# Editing a minibinder against a Gcp-like domain-containing protein

The target was a Gcp-like domain-containing protein from Candidatus Babeliales.

Target sequence: MSYIITIQYPYQYLEVSIACNSITLETVVVPKIQAVGLIIPTLAQLLTNHGLILSDIACIGINTGPGPFNTLRAIIATANGISFAQKTPLIDCNGLELLLQENKQEHQVAILDAFGNDVYFAIKSSGQQGYTSICNLVEMLNNTYKNQSLLFVGNGSVKHQLYISQKFAGNAHIDQELLFASSTALLNQTYKKYRENNTATEIFPLYFQSPVTKS

Starting minibinder: MKKFIWEEVEDDDGNVLVVIASEKKGVLAYSKKDDNTISVYNLKGELIKTVKDPEEAEEVLKE

Predicted starting complex, target first:
């Protein structure tokens, strides 16, 4: 039996879960305002509720983004501190890839909000990921998926749904509910990487190179 | 060769987190944007000290 902690930050709240193997035992949500200050107390409460101590934890899985970068850095610094002190293995998970795993379709794009008109994206069929404007992304999608159906997931898809619906040159299906990776998707990927010995002692926020910009 | 780490991170709301960890015990220090106090927690989640600067928080690790 392997007890696992997972942590992610769906933009407005901290989500901390404890699991046994691939089965969630409990999930706690902490509002944005309190999130960074309550990571350790929340973790301690989860452990106590299940009769565990931190040394009982086999690994910590973290959705490392993309997303609100400085808050992600704070969460990751805390996890790195725990791993330094306790030698707890860390597992990073890409939030865009987790989104693309929620549905089986190959014609999907995951879009997370990068504020303003900017987005983080991942295209399932090509594996392309990056940071760009919604305008540039739709232009890229039109070059590949003209006259085809495409499933759009992630909070950026909903934020920009009018633009996507008006400018995508195919049949856009925009998922109104799949805004961010589920705790189940994060746990499943964490457990998979744990069984593969795909772990680290230090992790970092997900970084994307800026696209070539036109001035 | 690292016996402890020290990291200071500002979140997106201007709150400052100071992470201090040693190979044998970890502590978490937290300060709010407009609050000059730092709460120091052990890895059991217990508040062990309230201090006014990161140097005082670091003293917890030197025992």

All structures and binding effects described here were computed, and laboratory measurements could turn out differently.

## 1. E10D + S22A

The first variant, E10D + S22A, left predicted affinity about the same. Both positions were peripheral before and after: binder residue 10 grazed target N70, and residue 22 grazed target F84 and A85. Elsewhere, gains such as binder V27 against target G81 and I82 may have offset lost packing on target F84 and L54. The starting sequence remained the working design.

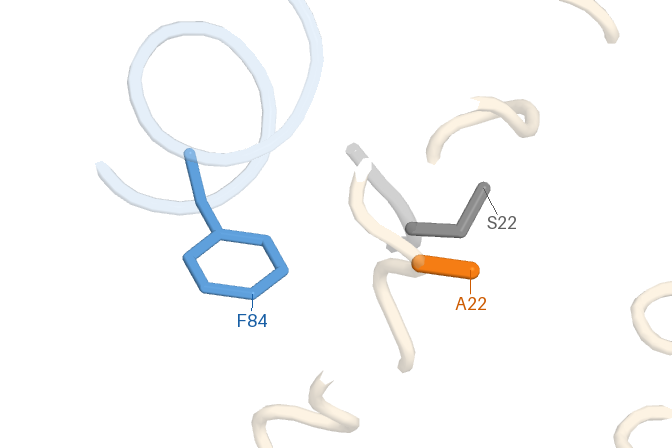
Binder edit S22A, with the old side chain in gray, the new one in orange and target F84 in blue. In every panel, a dashed line is a polar contact in that particular model; the text follows the consensus of the predictions, so the two can differ.

## 2. Y41W + G45D

With Y41W + G45D, the modelled interface neither improved nor deteriorated. Binder Y41 had rested on target P41, whereas the larger tryptophan found no lasting partner. Binder D45, like the glycine before it, only brushed the target near P41 and A44. This suggested that the tyrosine's contact was not essential. Neither edit was kept.

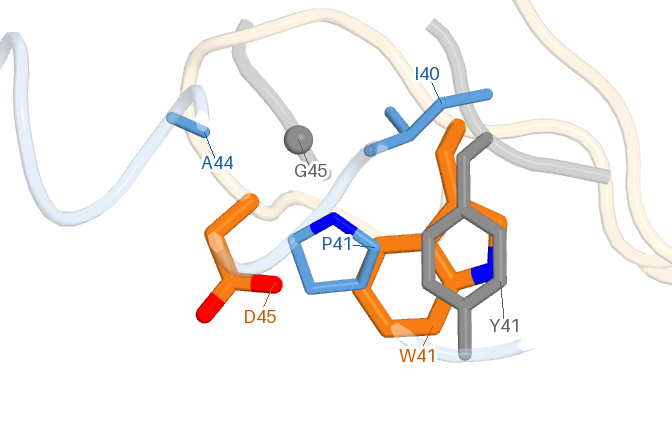
Binder edits Y41W + G45D, with target I40, P41 and A44.

## 3. V16T

V16T was expected to make no appreciable difference to affinity. Neither side chain at this site on the binder's second strand engaged the target steadily, although binder V19 gained packing against target T78. Valine and threonine are similarly shaped and both suit strands, which may explain the tolerance. The working design kept V16.

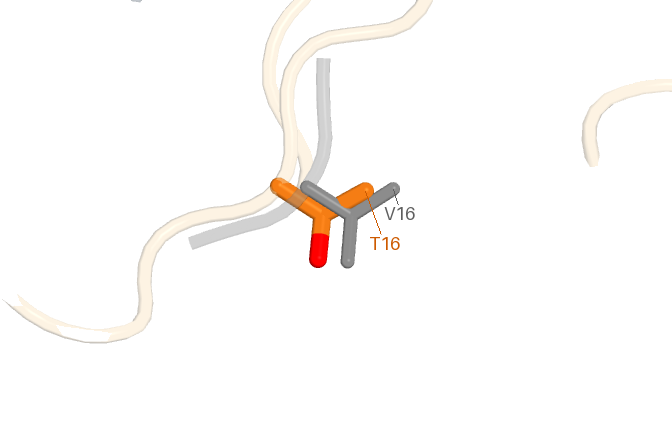
Binder edit V16T, with no target residue near enough to be drawn.

## 4. V9Q + A21S + E23A + Y41F

The combination V9Q + A21S + E23A + Y41F was expected to reduce affinity. Previously, binder V9 had lain against target R73 and A74, while binder A21, E23 and Y41 had met target G81, F84 and P41, respectively. The variant could not be placed reliably, so its contacts were unknown. Burying polar groups at positions 9 and 21 may have been costly, but no single edit could be blamed, and all were dropped.

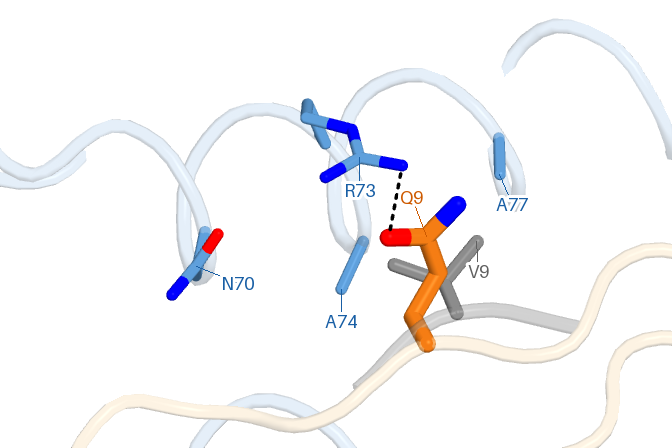
Binder edit V9Q, with target N70, R73, A74 and A77.

## 5. D13E

D13E improved the modelled interface. The aspartate, in a binder loop, already formed a salt bridge with target K32. Glutamate preserved that bridge and also packed against the lysine, probably because its extra methylene gave it more reach and nonpolar surface. Binder E23 and L43 lost their packing on target F84 and L54, respectively, yet D13E entered the working design.

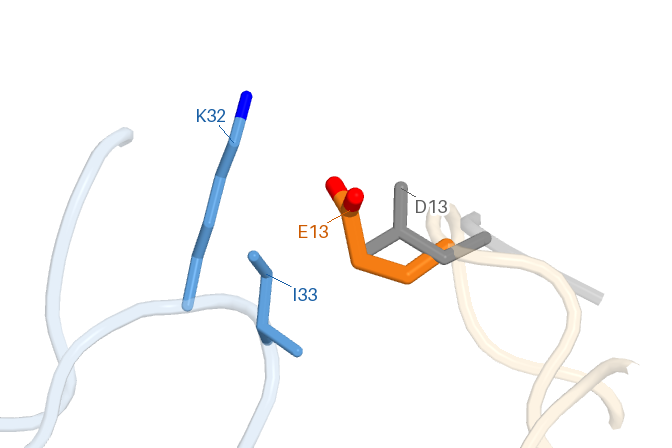
Binder edit D13E, with target K32 and I33.

## 6. L17F

After L17F, the modelled interface deteriorated. From the binder's second strand, leucine had reached both target V36 and A74, but phenylalanine held only V36. Despite some new packing elsewhere, the variant also lost contacts including the hydrogen bond from binder D12 to target N70. The rigid ring probably fitted this space less well than a branched aliphatic chain, and L17 stayed.

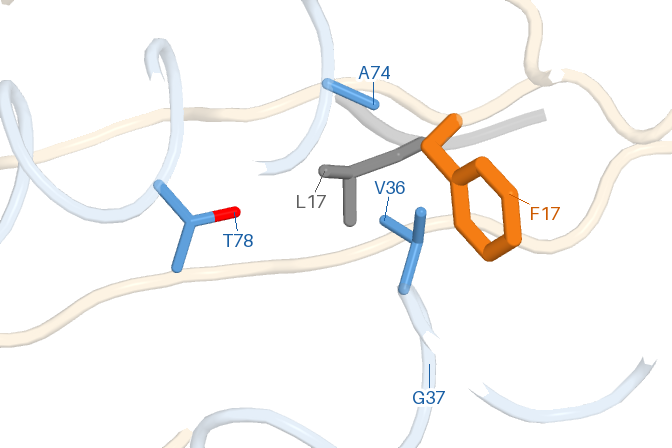
Binder edit L17F, with target V36, G37, A74 and T78.

## 7. I5F + Y30F

Together, I5F + Y30F were expected to enhance affinity. On the binder's first strand, I5 had contacted target N80 and F84, and F5 extended that coverage to A77 and G81. Such small residues leave a shallow patch on a helix, which can accommodate a flat ring. Binder F30 retained the tyrosine's contacts with target V36 and G37, while binder A21 gained target F84 and binder L28 gained target T78.

The contacts pointed toward F5 as the contributor, but neither edit was tested alone. Both joined D13E in the working design.

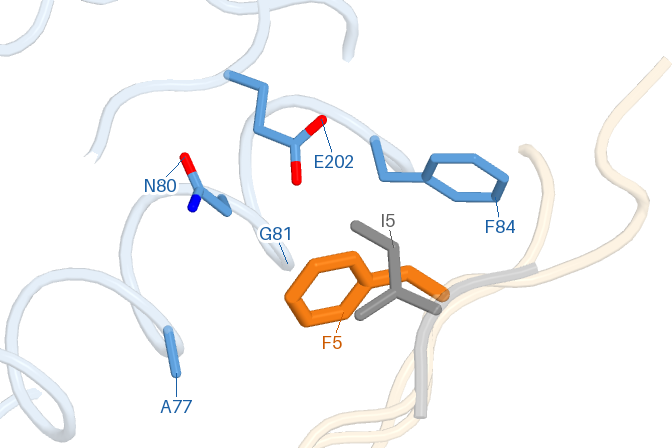
Binder edit I5F, with target A77, N80, G81 and F84.

## 8. K25E

Predicted affinity held steady with K25E. Lysine and glutamate alike, on the binder's third strand, made only glancing contact with target A85. With no charged partner apparent on the target, the sign of the charge seemed to matter little. The edit was not carried forward.

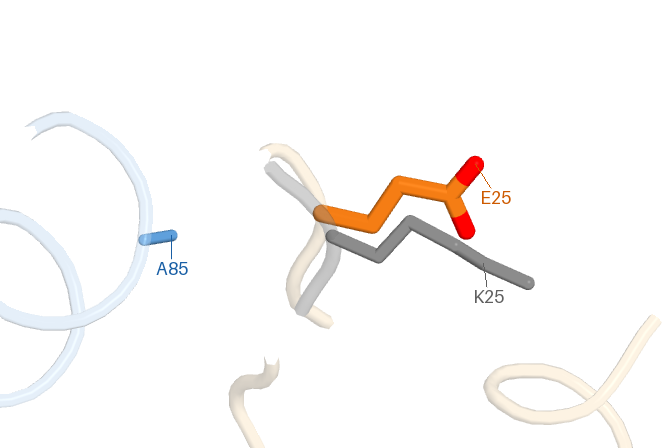
Binder edit K25E, with target A85.

## 9. F4M + E10F + D11N + E23D

The variant F4M + E10F + D11N + E23D was expected to reduce affinity sharply. Of the original binder residues, only D11 had packed against the target, at V36 and T71; the others had skimmed target N70, F84 or A85. No dependable binding arrangement emerged for the variant, leaving the cause unresolved. The working design was unchanged.

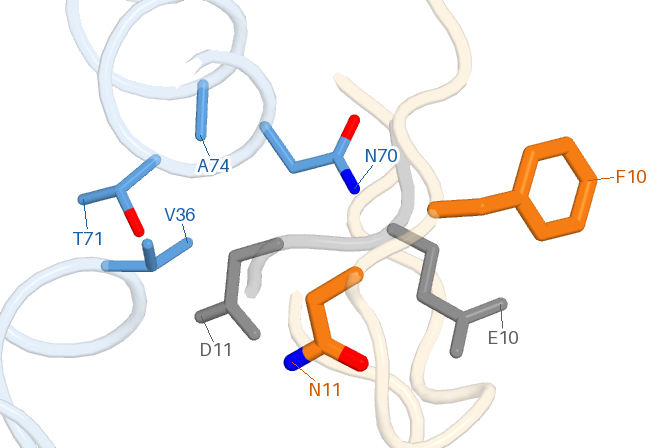
Binder edits E10F + D11N, with target V36, N70, T71 and A74.

## 10. K25W

K25W made the modelled interface deteriorate severely. Tryptophan lost the lysine's faint contact with target A85, and the neighboring binder K24 lost its backbone hydrogen bond to that residue. Packing of binder A21 on target F84 and binder L28 on target T78 also disappeared. Since glutamate had been tolerated here, the likelier problem was a bulky ring disturbing the local backbone, rather than loss of positive charge. K25 was retained.

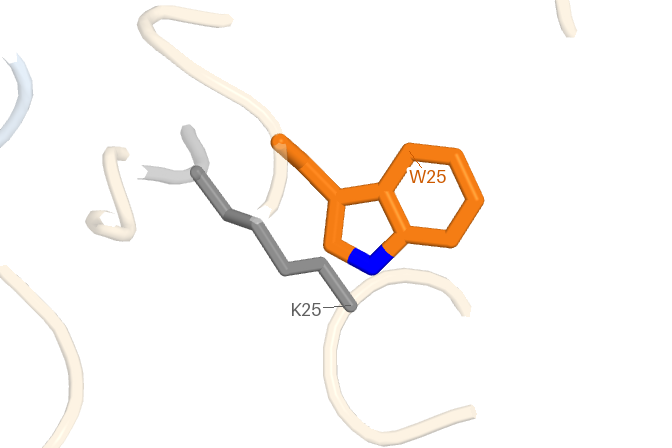
Binder edit K25W, with no target residue close enough to appear.

## 11. F30M + Y41F

Reduced affinity was predicted for F30M + Y41F. The ring of binder F30, on the third strand, had covered target V36 and G37, whereas the flexible methionine made no stable contact. Binder F41 kept target P41 and added I40, but the backbone bond between binder K24 and target A85 was lost. Because tyrosine and phenylalanine had both packed from position 30, removing the ring was a plausible cause, though not an isolated one. Both edits were set aside.

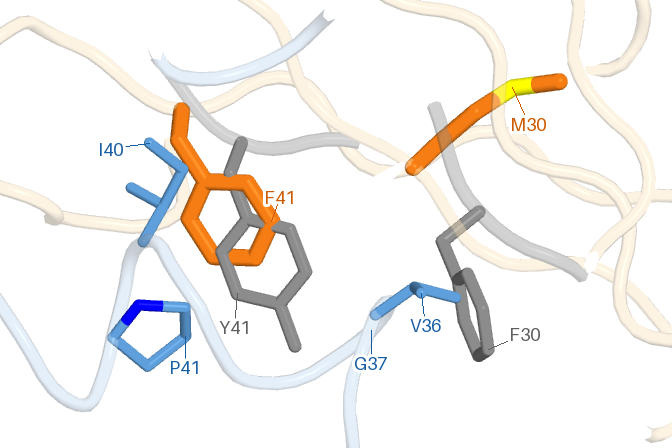
Binder edits F30M + Y41F, with target V36, G37, I40 and P41.

## 12. F5Q

On its own, F5Q was expected to reduce affinity greatly. Binder F5 had spanned target A77, N80, G81 and F84, and glutamine kept only F84. The backbone bond from binder K24 to target A85 vanished too. This single edit showed how much position 5 mattered in the models, presumably because a flexible, polar amide cannot replace a broad nonpolar face against this helix. The working design kept F5.

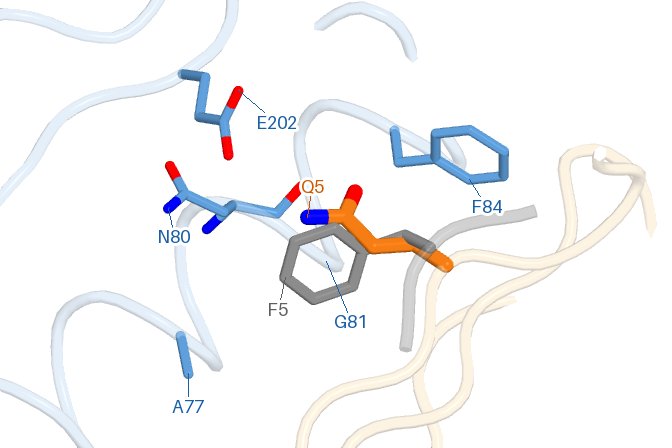
Binder edit F5Q, with target A77, N80, G81 and F84.

## 13. F4Y + E10I + D11T + K24G

The modelled interface improved with F4Y + E10I + D11T + K24G. Little changed at the edited sites: binder Y4 and I10 stayed marginal, and T11 kept target V36 while giving up T71. Binder G24 preserved the backbone bond to target A85, which requires no side chain.

The gains lay nearby, where target R73 formed a salt bridge with binder E7 and a hydrogen bond with the backbone of binder E8. Binder D12 meanwhile lost its packing on target N70 and backbone-mediated bonds with T71. Isoleucine and threonine favor strands and may have settled the first strand beside target R73, but the credit belonged to the group. All four edits entered the working design.

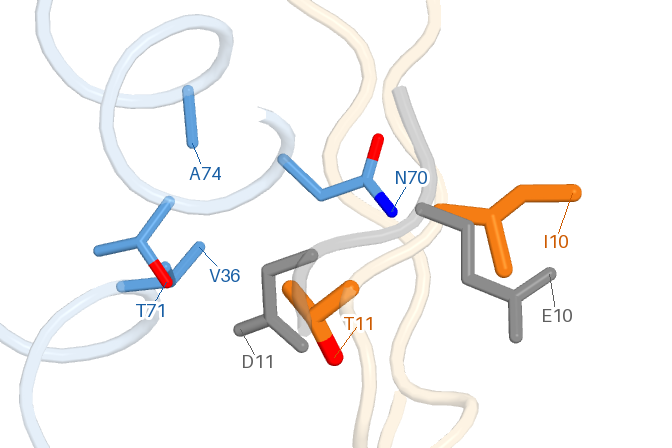
Binder edits E10I + D11T, with target V36, N70, T71 and A74.

## 14. F5N + V9N

A large reduction in affinity was expected from F5N + V9N. Binder N5 lost the ring's hold on target N80, G81 and F84. Binder N9 still sat against target R73 and A74, as valine had, but the new polar links from binder E7 and E8 to R73 were gone. Fresh packing by binder Y4 on target N80 and F84 did not make up the difference. The result echoed F5Q, although V9N may have contributed, and the variant was discarded.

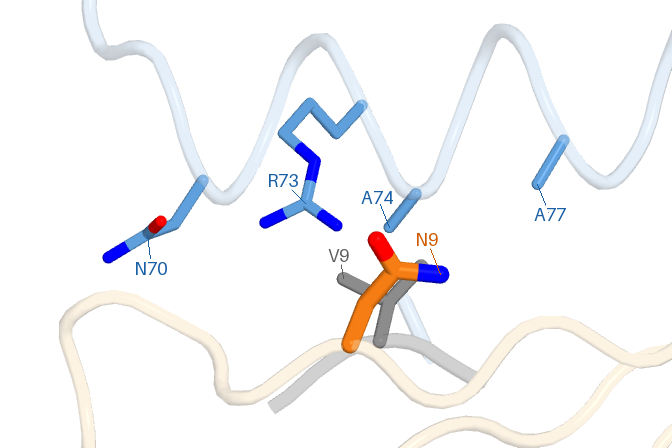
Binder edit V9N, with target N70, R73, A74 and A77.

## 15. F5T + E7L + E23V + K25D

With F5T + E7L + E23V + K25D, the modelled interface deteriorated markedly. Its geometry was too uncertain to assign new contacts. The edits removed both the binder ring that had covered target N80, G81 and F84 and the carboxylate that had paired with target R73. Those losses seemed likelier causes than changes to binder E23 and K25, which had only grazed the target around A85. None was adopted.

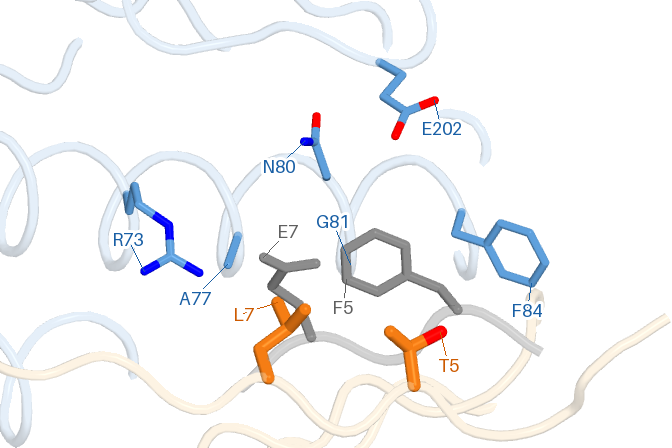
Binder edits F5T + E7L, with the variant overlaid on the earlier design's pose beside target R73, A77, N80, G81 and F84.

## The final design and what the predictions favored

The best design overall was variant 13, carrying F4Y + I5F + E10I + D11T + D13E + K24G + Y30F. Together, these edits were expected to enhance affinity greatly over the start.

Final minibinder: MKKYFWEEVITDEGNVLVVIASEGKGVLAFSKKDDNTISVYNLKGELIKTVKDPEEAEEVLKE

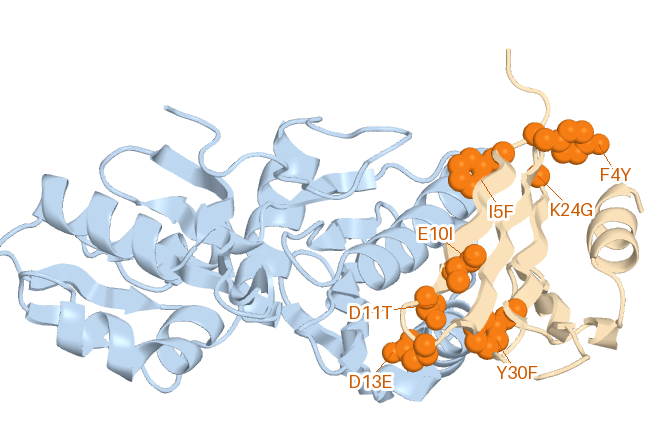
The whole final complex, with the target in pale blue, the binder in pale orange and side chains that differ from the start as orange spheres.

The predictions favored close nonpolar coverage of the target helix around A74 to F84. The clearest preference was phenylalanine at binder position 5, over target N80, G81 and F84, accompanied by aliphatic binder residues V9, V19, A21 and L28. Around target V36 and G37, they favored leucine at binder position 17 and, less certainly, an aromatic ring at 30.

Polar contacts bordered this packing. Binder E7 and the E8 backbone engaged target R73, binder D12 bonded to target N70, and the backbone at binder position 24 paired with that of target A85. Glutamate was preferred to aspartate at binder position 13, although its bridge to target K32 was not among the final model's steady contacts.

The predictions argued against polar replacements at binder position 5, and possibly 9, and against bulky rings at 17 or 25. Conservative edits at the margins generally offered little, but K25W showed that even a residue with almost no target contact could be edited at a large cost in predicted affinity.